Scientist: Which surface of the target, a CUB domain-containing protein, does this nanobody cover?

Colleague: A patch of neighboring strands and their adjoining loops. All the structures and binding changes here are computed, with nothing measured in a lab.

Scientist: The target sequence is: MSVFSIGSEFCFRNFTSPSGVIESPGFPDKYPHNLECSYIIITPPHMDVTLTFLTFDLENDPLLSGEGDCKYDWLDVWDGLPQVGPLIGRYCGTKIPPEIKSSSGLLSLSFHTDMAVAKDGFSARYNMTHKEVSDSK

The starting nanobody is: QVQLVESGGGLVQPGGSLRLSCAASGFILSLYDVNWYRQVPGQGLEWVTSIDKDGDTDYADSVKGRFTVSRDNPKSTVSLQMNSLKPEDTGVYYCMAVNYEIEGDVHWGQGTQVTVSS

The predicted pose of the binder on its target:
Amino acid sequence: MSVFSIGSEFCFRNFTSPSGVIESPGFPDKYPHNLECSYIIITPPHMDVTLTFLTFDLENDPLLSGEGDCKYDWLDVWDGLPQVGPLIGRYCGTKIPPEIKSSSGLLSLSFHTDMAVAKDGFSARYNMTHKEVSDSK
Amino acid sequence: QVQLVESGGGLVQPGGSLRLSCAASGFILSLYDVNWYRQVPGQGLEWVTSIDKDGDTDYADSVKGRFTVSRDNPKSTVSLQMNSLKPEDTGVYYCMAVNYEIEGDVHWGQGTQVTVSS
């Protein structure tokens, strides 16, 4: 267990490629404790982004549904900047989150982990596609 | 030391004008495309305009003809002239500089509030 690597600077990433993979720290191994990670996908104005989860296993209270109702570890997905919003969803547990689409030019993920049990984390792929345009050319 | 800073926001009456500025320090702004976004509380982020590193501009339909973006590379600034302002233009305006040649080479401003109200 490494408590010395939980600083916010190691868990802040901007993504600007047309496609890519976003993974929890340490993936496919268990994620570290006490994380506050932010991932921002910056989409050119003429493009949309689709986020598809490949794997997902975050610690949750067994009494909770794991979608919007998370207590220990969670992944928030924002249509915009983290904490500024709006929040698309809060995810935890083992149910793979639904595919997420955004047209706003920013899609961000906030990953929170506590002191307790870590799980295998998540892996997600994003792809950018051109917005539908009805220009005559 | 690296930063991108917006200024020029404020309160204005409908039909009025504001000029926003986005100033870079600690990096070479001429290598970057610059985008303006706005966010109304409780709503999604809206792309407003872009000016690429070659000076080519693009605008959201909602602001075409009213807003003009420009850049001054020697002064490391981008400006957004907003005319004929409407209440629906109210929001926090963010500038963002991105260099698509280098993965993750992005600089964000902290935002400036624009309020259009009588």

Numbering runs sequentially along each chain, without an antibody scheme. Where do they meet?

Colleague: The binder's CDR3 loop lies along target Asn14, Thr16 and Ser17, reaching Ile42 and Pro44. Its framework touches target Ile42, Pro45, Leu81 and Leu106. Each candidate is compared with the baseline, the best design so far.

Scientist: Does G104L gain or lose affinity?

Colleague: It is predicted to lose a great deal. The backbone of binder Gly104, in CDR3, hydrogen-bonds to target Thr16. With leucine, no reliable binding arrangement emerges, perhaps because the loop needs glycine's compactness or flexibility.

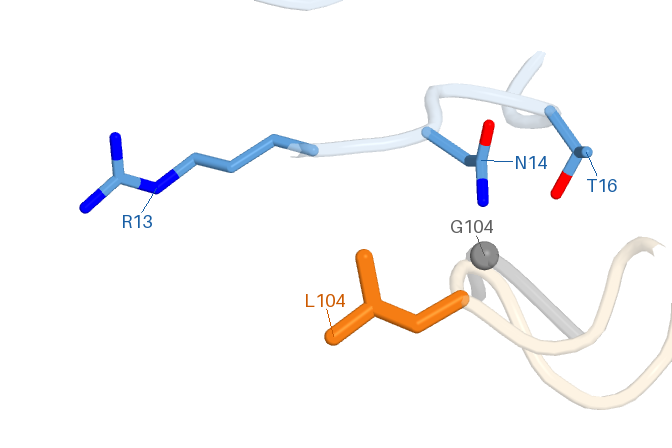
G104L near target Arg13, Asn14 and Thr16, with the old side chain gray, the new one orange and target residues blue. Here and below, any dashes link polar atoms that lie close in one sampled model; the text follows the consensus of the predictions, so the two can differ.

Scientist: Would Y100T+V106D hold the target more firmly?

Colleague: No, far less firmly, by prediction, and its placement is uncertain. In CDR3, Tyr100 rests against target Thr16 and Pro44, and Val106 against Asn14 and Ile42. Removing a ring or putting charge beside isoleucine could each be costly.

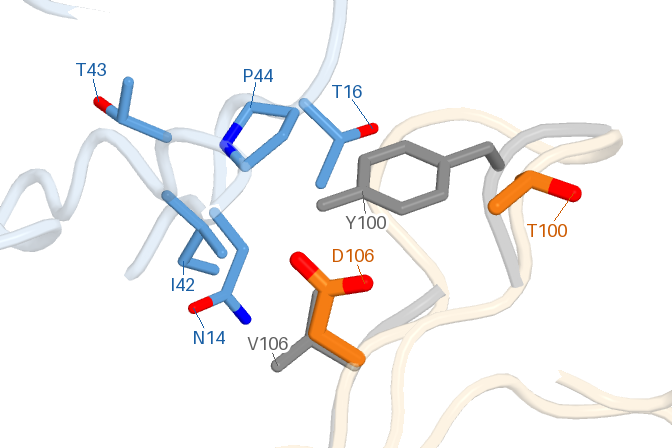
Y100T+V106D overlaid on the baseline pose, near target Asn14, Thr16, Ile42 and Pro44.

Scientist: Does S50D+V98E+E103Y compromise recognition?

Colleague: Yes, severely in the model, which cannot settle on a pose. Binder Ser50, in CDR2, grazes target Pro45, while in CDR3 Val98 touches Thr16 and Glu103 hydrogen-bonds to Thr16 and Ser17. The added charges or the lost bonds might be responsible.

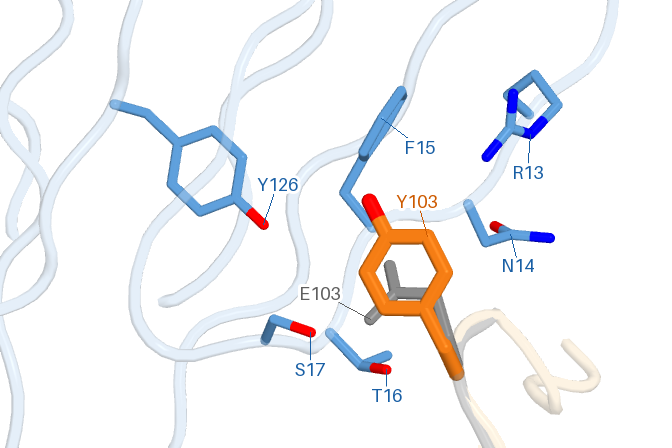
E103Y overlaid on the baseline pose, near target Phe15, Thr16 and Ser17.

Scientist: Is G104Q a gain or a loss?

Colleague: A predicted loss, milder than with leucine but again without a dependable pose. A polar side chain apparently cannot replace glycine beside target Thr16 either.

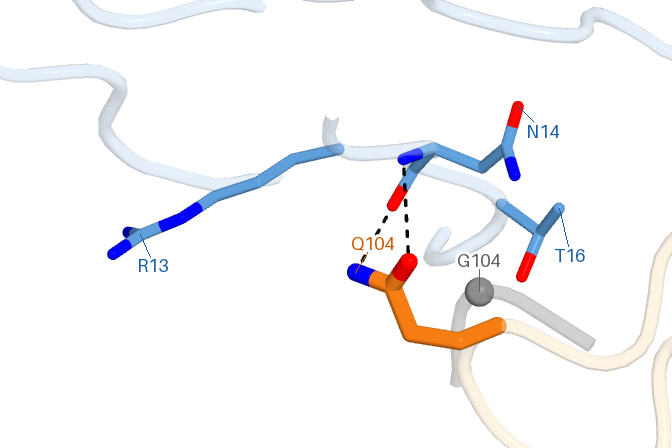
G104Q near target Arg13, Asn14 and Thr16.

Scientist: Would E103F alone give a firmer hold?

Colleague: No, the expected hold is weaker and the pose uncertain. Phenylalanine's ring cannot make glutamate's hydrogen bonds to target Thr16 and Ser17, which likely explains it.

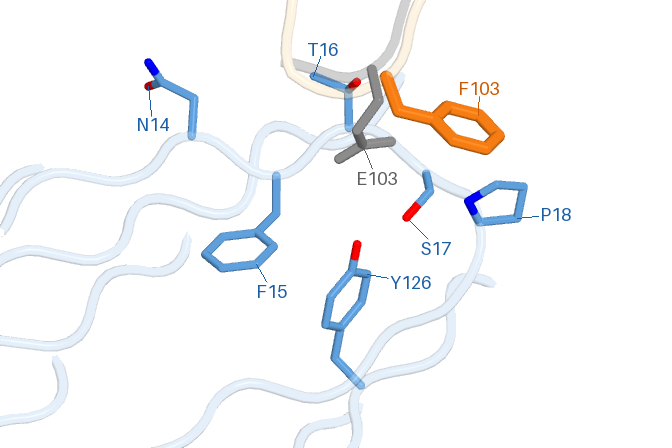
E103F near target Phe15, Thr16, Ser17 and Tyr126.

Scientist: Does V106T impair recognition?

Colleague: Yes, predicted recognition suffers, with no clear placement. Threonine resembles valine in shape, but its hydroxyl may be unwelcome beside the nonpolar target Ile42.

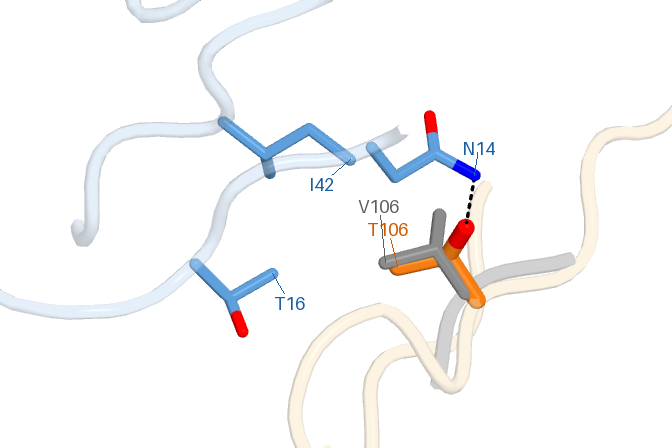
V106T near target Asn14, Thr16 and Ile42.

Scientist: Does D58Y raise or lower affinity?

Colleague: It raises predicted affinity and becomes the baseline. Binder Asp58, in CDR2, has no lasting contact, whereas tyrosine reaches target Pro45. Aromatic rings often sit well against proline, a plausible source of the gain.

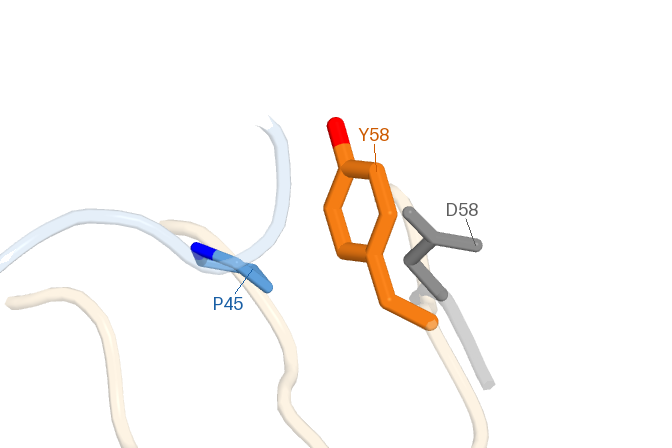
D58Y beside target Pro45.

Scientist: Would Y58V+E103N+G104R grip more tightly?

Colleague: No, the computed grip is far weaker, with no trustworthy pose. It removes the ring against target Pro45, shortens the side chain bonding to Thr16 and Ser17, and replaces the glycine, so the blame cannot be divided.

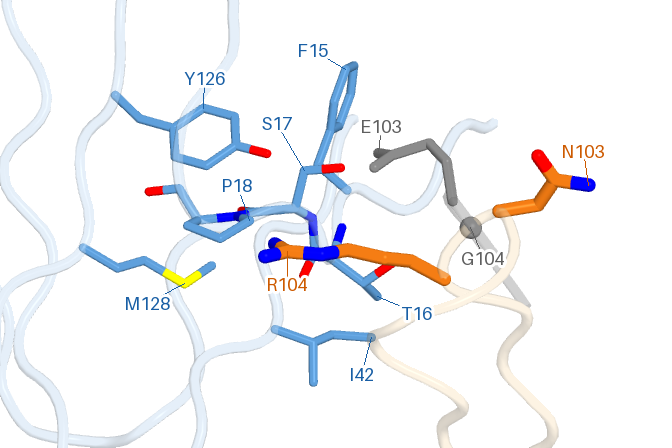
E103N+G104R overlaid on the baseline pose, near target Phe15, Thr16 and Ser17.

Scientist: Does G104R by itself compromise recognition?

Colleague: Yes, badly, according to the prediction, and placement stays unresolved. Arginine alone is enough for a large loss, again suggesting little tolerance for a side chain where the binder's backbone meets target Thr16.

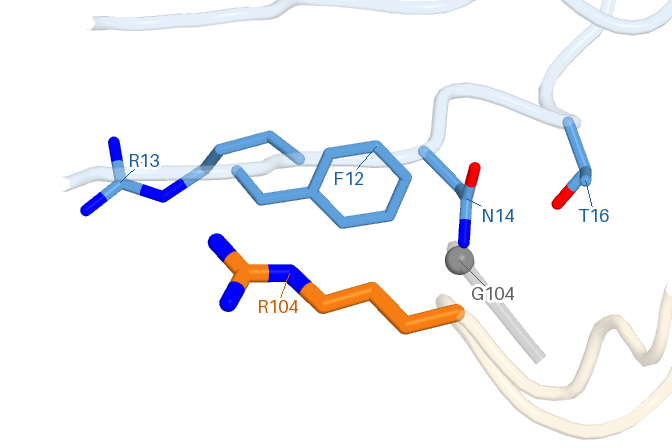
G104R near target Arg13, Asn14 and Thr16.

Scientist: Does S50R+V106Y gain or lose affinity?

Colleague: It loses heavily in the model and has no convincing pose. Binder Ser50 now lies against target Pro45, and Val106 against Asn14 and Ile42. Both replacements are much larger, so either could crowd the interface.

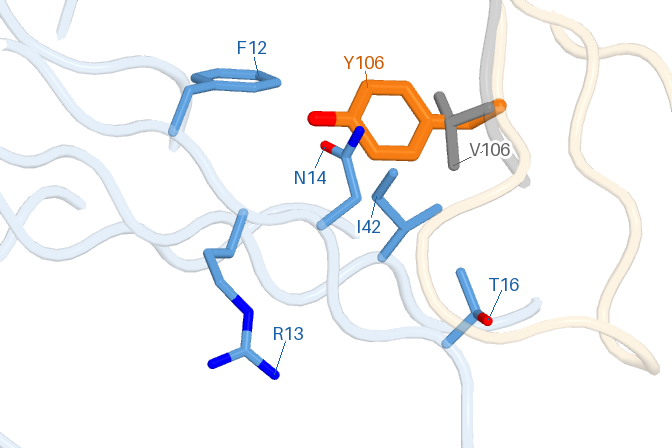
V106Y overlaid on the baseline pose, near target Asn14, Thr16 and Ile42.

Scientist: Would Y100H+E103Q hold on more firmly?

Colleague: Yes, far more firmly by prediction, and both substitutions enter the baseline. Where tyrosine only leans on target Thr16 and Pro44, His100 hydrogen-bonds to the Thr16 backbone and nestles against Ile42, Thr43 and Pro44. Gln103 keeps glutamate's bonds and adds one to target Tyr126, perhaps because an amide can donate as well as accept. The backbones of binder Asn99 and Ile102 also engage Thr16, although binder Trp108 loses touch with target Leu81. Neither substitution can take sole credit.

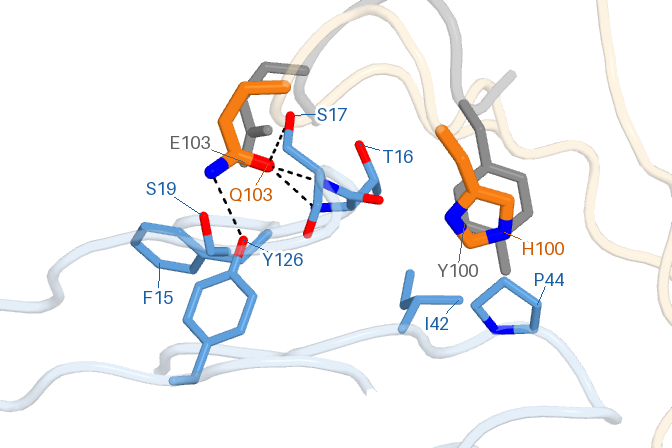
Y100H+E103Q near target Thr16, Ser17, Ile42, Pro44 and Tyr126.

Scientist: Does E101D+I102V+V106A hurt recognition?

Colleague: No, predicted recognition improves, and all three carry forward. In CDR3, position 101 has no persistent contact either way, and Val102 preserves the backbone bond to target Thr16. Ala106 keeps Asn14 but gives up Ile42, which binder Trp108 now touches. Binder Gln103 trades a side-chain bond to Ser17 for a backbone one, and Asp105 gains a backbone bond to Thr16. Smaller side chains may let the loop settle, though no single substitution is isolated.

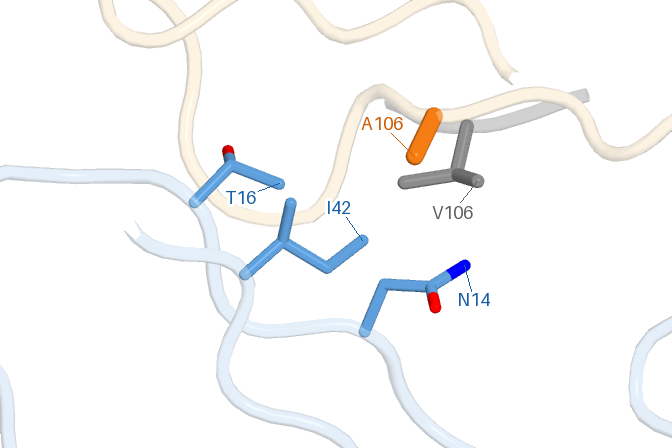
V106A near target Asn14, Thr16 and Ile42.

Scientist: Is Y58E+V98L+V102L a gain or a loss?

Colleague: A large predicted loss, and the binder shifts position. Glu58 abandons target Pro45, Leu98 keeps Thr16 but loses Ile42, and Leu102 drops its backbone bond to Thr16. New framework contacts with target Leu81 and Leu106 apparently cannot compensate.

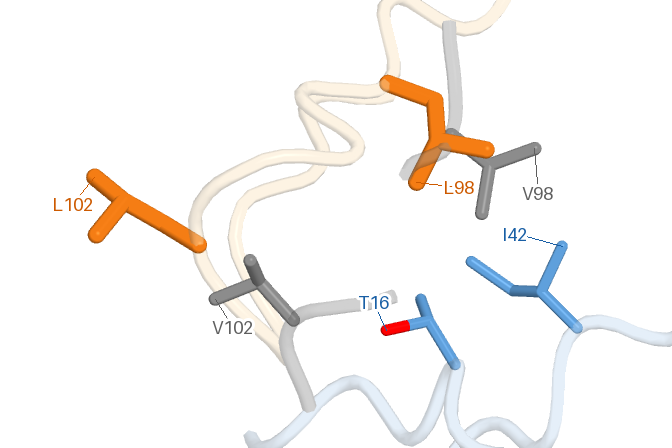
V98L+V102L near target Thr16 and Ile42.

Scientist: Would H100F+Q103E tighten the hold?

Colleague: No, the modelled hold is much looser. Phe100 lacks histidine's bond to target Thr16 and its contacts with Ile42 and Thr43. Glu103 still bonds to Thr16 and Ser17 but loses Phe15 and Tyr126, and CDR2 comes away from Pro45. This supports the value of histidine and glutamine as a pair.

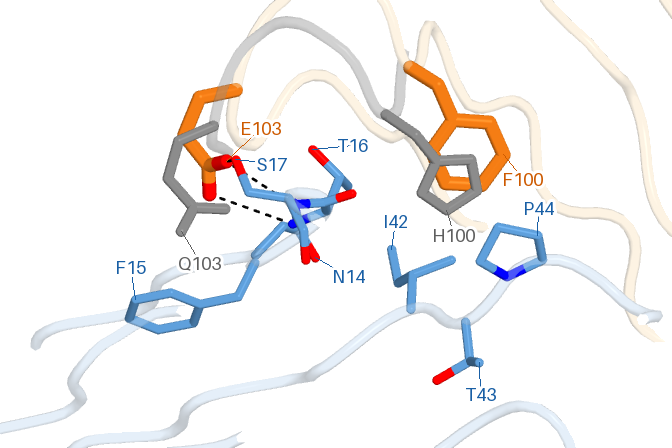
H100F+Q103E near target Phe15, Thr16, Ser17 and Ile42.

Scientist: Does Y58M+G104W compromise recognition?

Colleague: Yes, greatly, in the prediction. Met58 touches target Pro45 and adds His46, and Trp104 lies against Asn14 and Phe15. But the backbone bond from position 104 to Thr16 disappears, along with several Gln103 contacts. Given the other glycine replacements, tryptophan is the likelier cause.

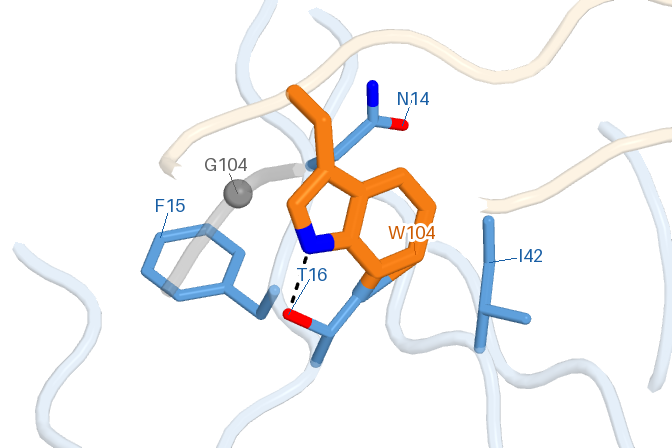
G104W near target Asn14, Phe15 and Thr16.

Scientist: Does H100Y+Q103F gain or lose affinity?

Colleague: Predicted affinity falls sharply, leaving no credible pose. Tyrosine probably fits less closely than histidine between target Thr16 and Ile42, and phenylalanine cannot make glutamine's side-chain hydrogen bonds.

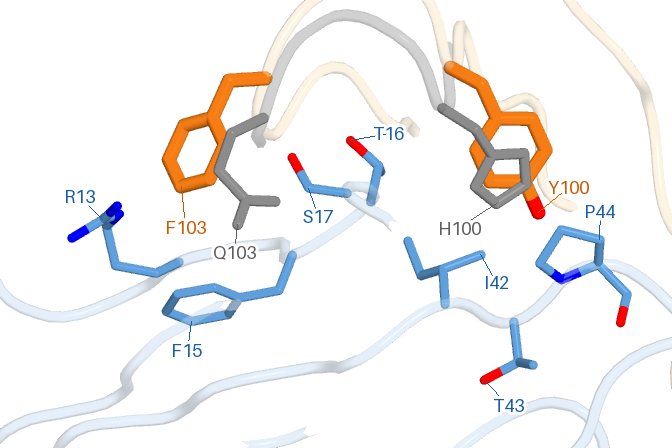
H100Y+Q103F near target Thr16, Ser17, Ile42 and Pro44.

Scientist: Would D56P hold more firmly?

Colleague: No, about as firmly as before in the model, so the baseline stays. Neither aspartate nor proline at this CDR2 position makes sustained contact with the target.

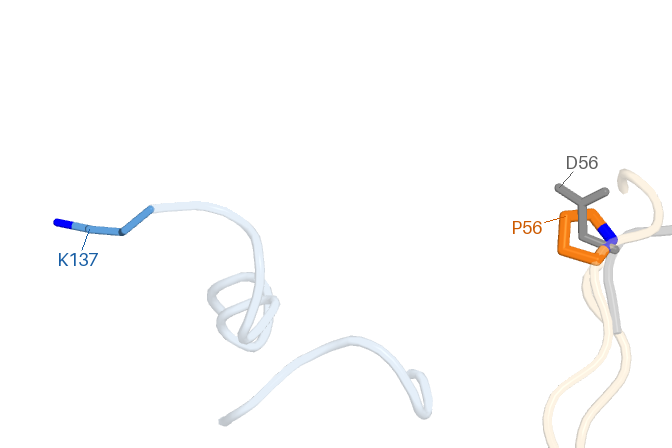
D56P with target Lys137.

Scientist: Does S50V+M96V+H100T impair recognition?

Colleague: Yes, the predicted damage is large and the pose unresolved. Binder Ser50 meets target Pro45, Met96 in CDR3 meets Ile42, and His100 spans Thr16 to Pro44. The shorter replacements at 96 and 100 may leave gaps, but the three effects are inseparable.

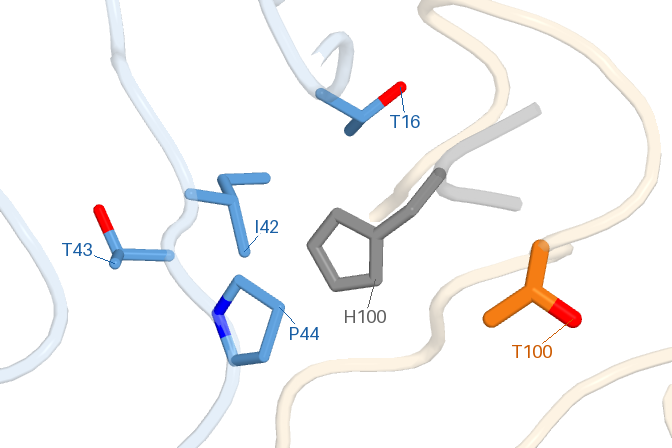
H100T overlaid on the baseline pose, near target Thr16, Ile42, Thr43 and Pro44.

Scientist: Which design is best overall?

Colleague: The one carrying D58Y+Y100H+E101D+I102V+E103Q+V106A. Its predicted binding is far better than the start's, with a confidently modelled interface.

Its sequence is: QVQLVESGGGLVQPGGSLRLSCAASGFILSLYDVNWYRQVPGQGLEWVTSIDKDGDTYYADSVKGRFTVSRDNPKSTVSLQMNSLKPEDTGVYYCMAVNHDVQGDAHWGQGTQVTVSS

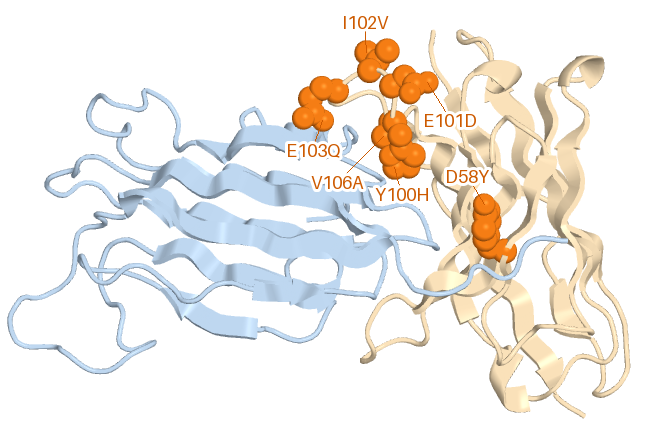
The final complex, with the target pale blue, the binder pale orange and side chains that differ from the start as orange spheres.

Scientist: So what does this target want from a binder?

Colleague: The predictions favor a CDR3 whose backbone hydrogen-bonds closely around target Thr16. They favor binder His100 reaching Thr16 and Ile42 through Pro44, paired with Gln103 bonding to Thr16, Ser17 and Tyr126. Position 104 does best as glycine, and 106 as something small and nonpolar.

Around that loop, binder Tyr58, Trp47 and Ser50 cover target Pro45, while the nonpolar Met96, Val98 and Trp108 cover Ile42, and framework residues meet Leu81 and Leu106. The predictions argue against replacing Gly104, putting an aromatic ring at 103 or a polar group at 106, and, less certainly because those changes come in combinations, giving up His100 or Tyr58.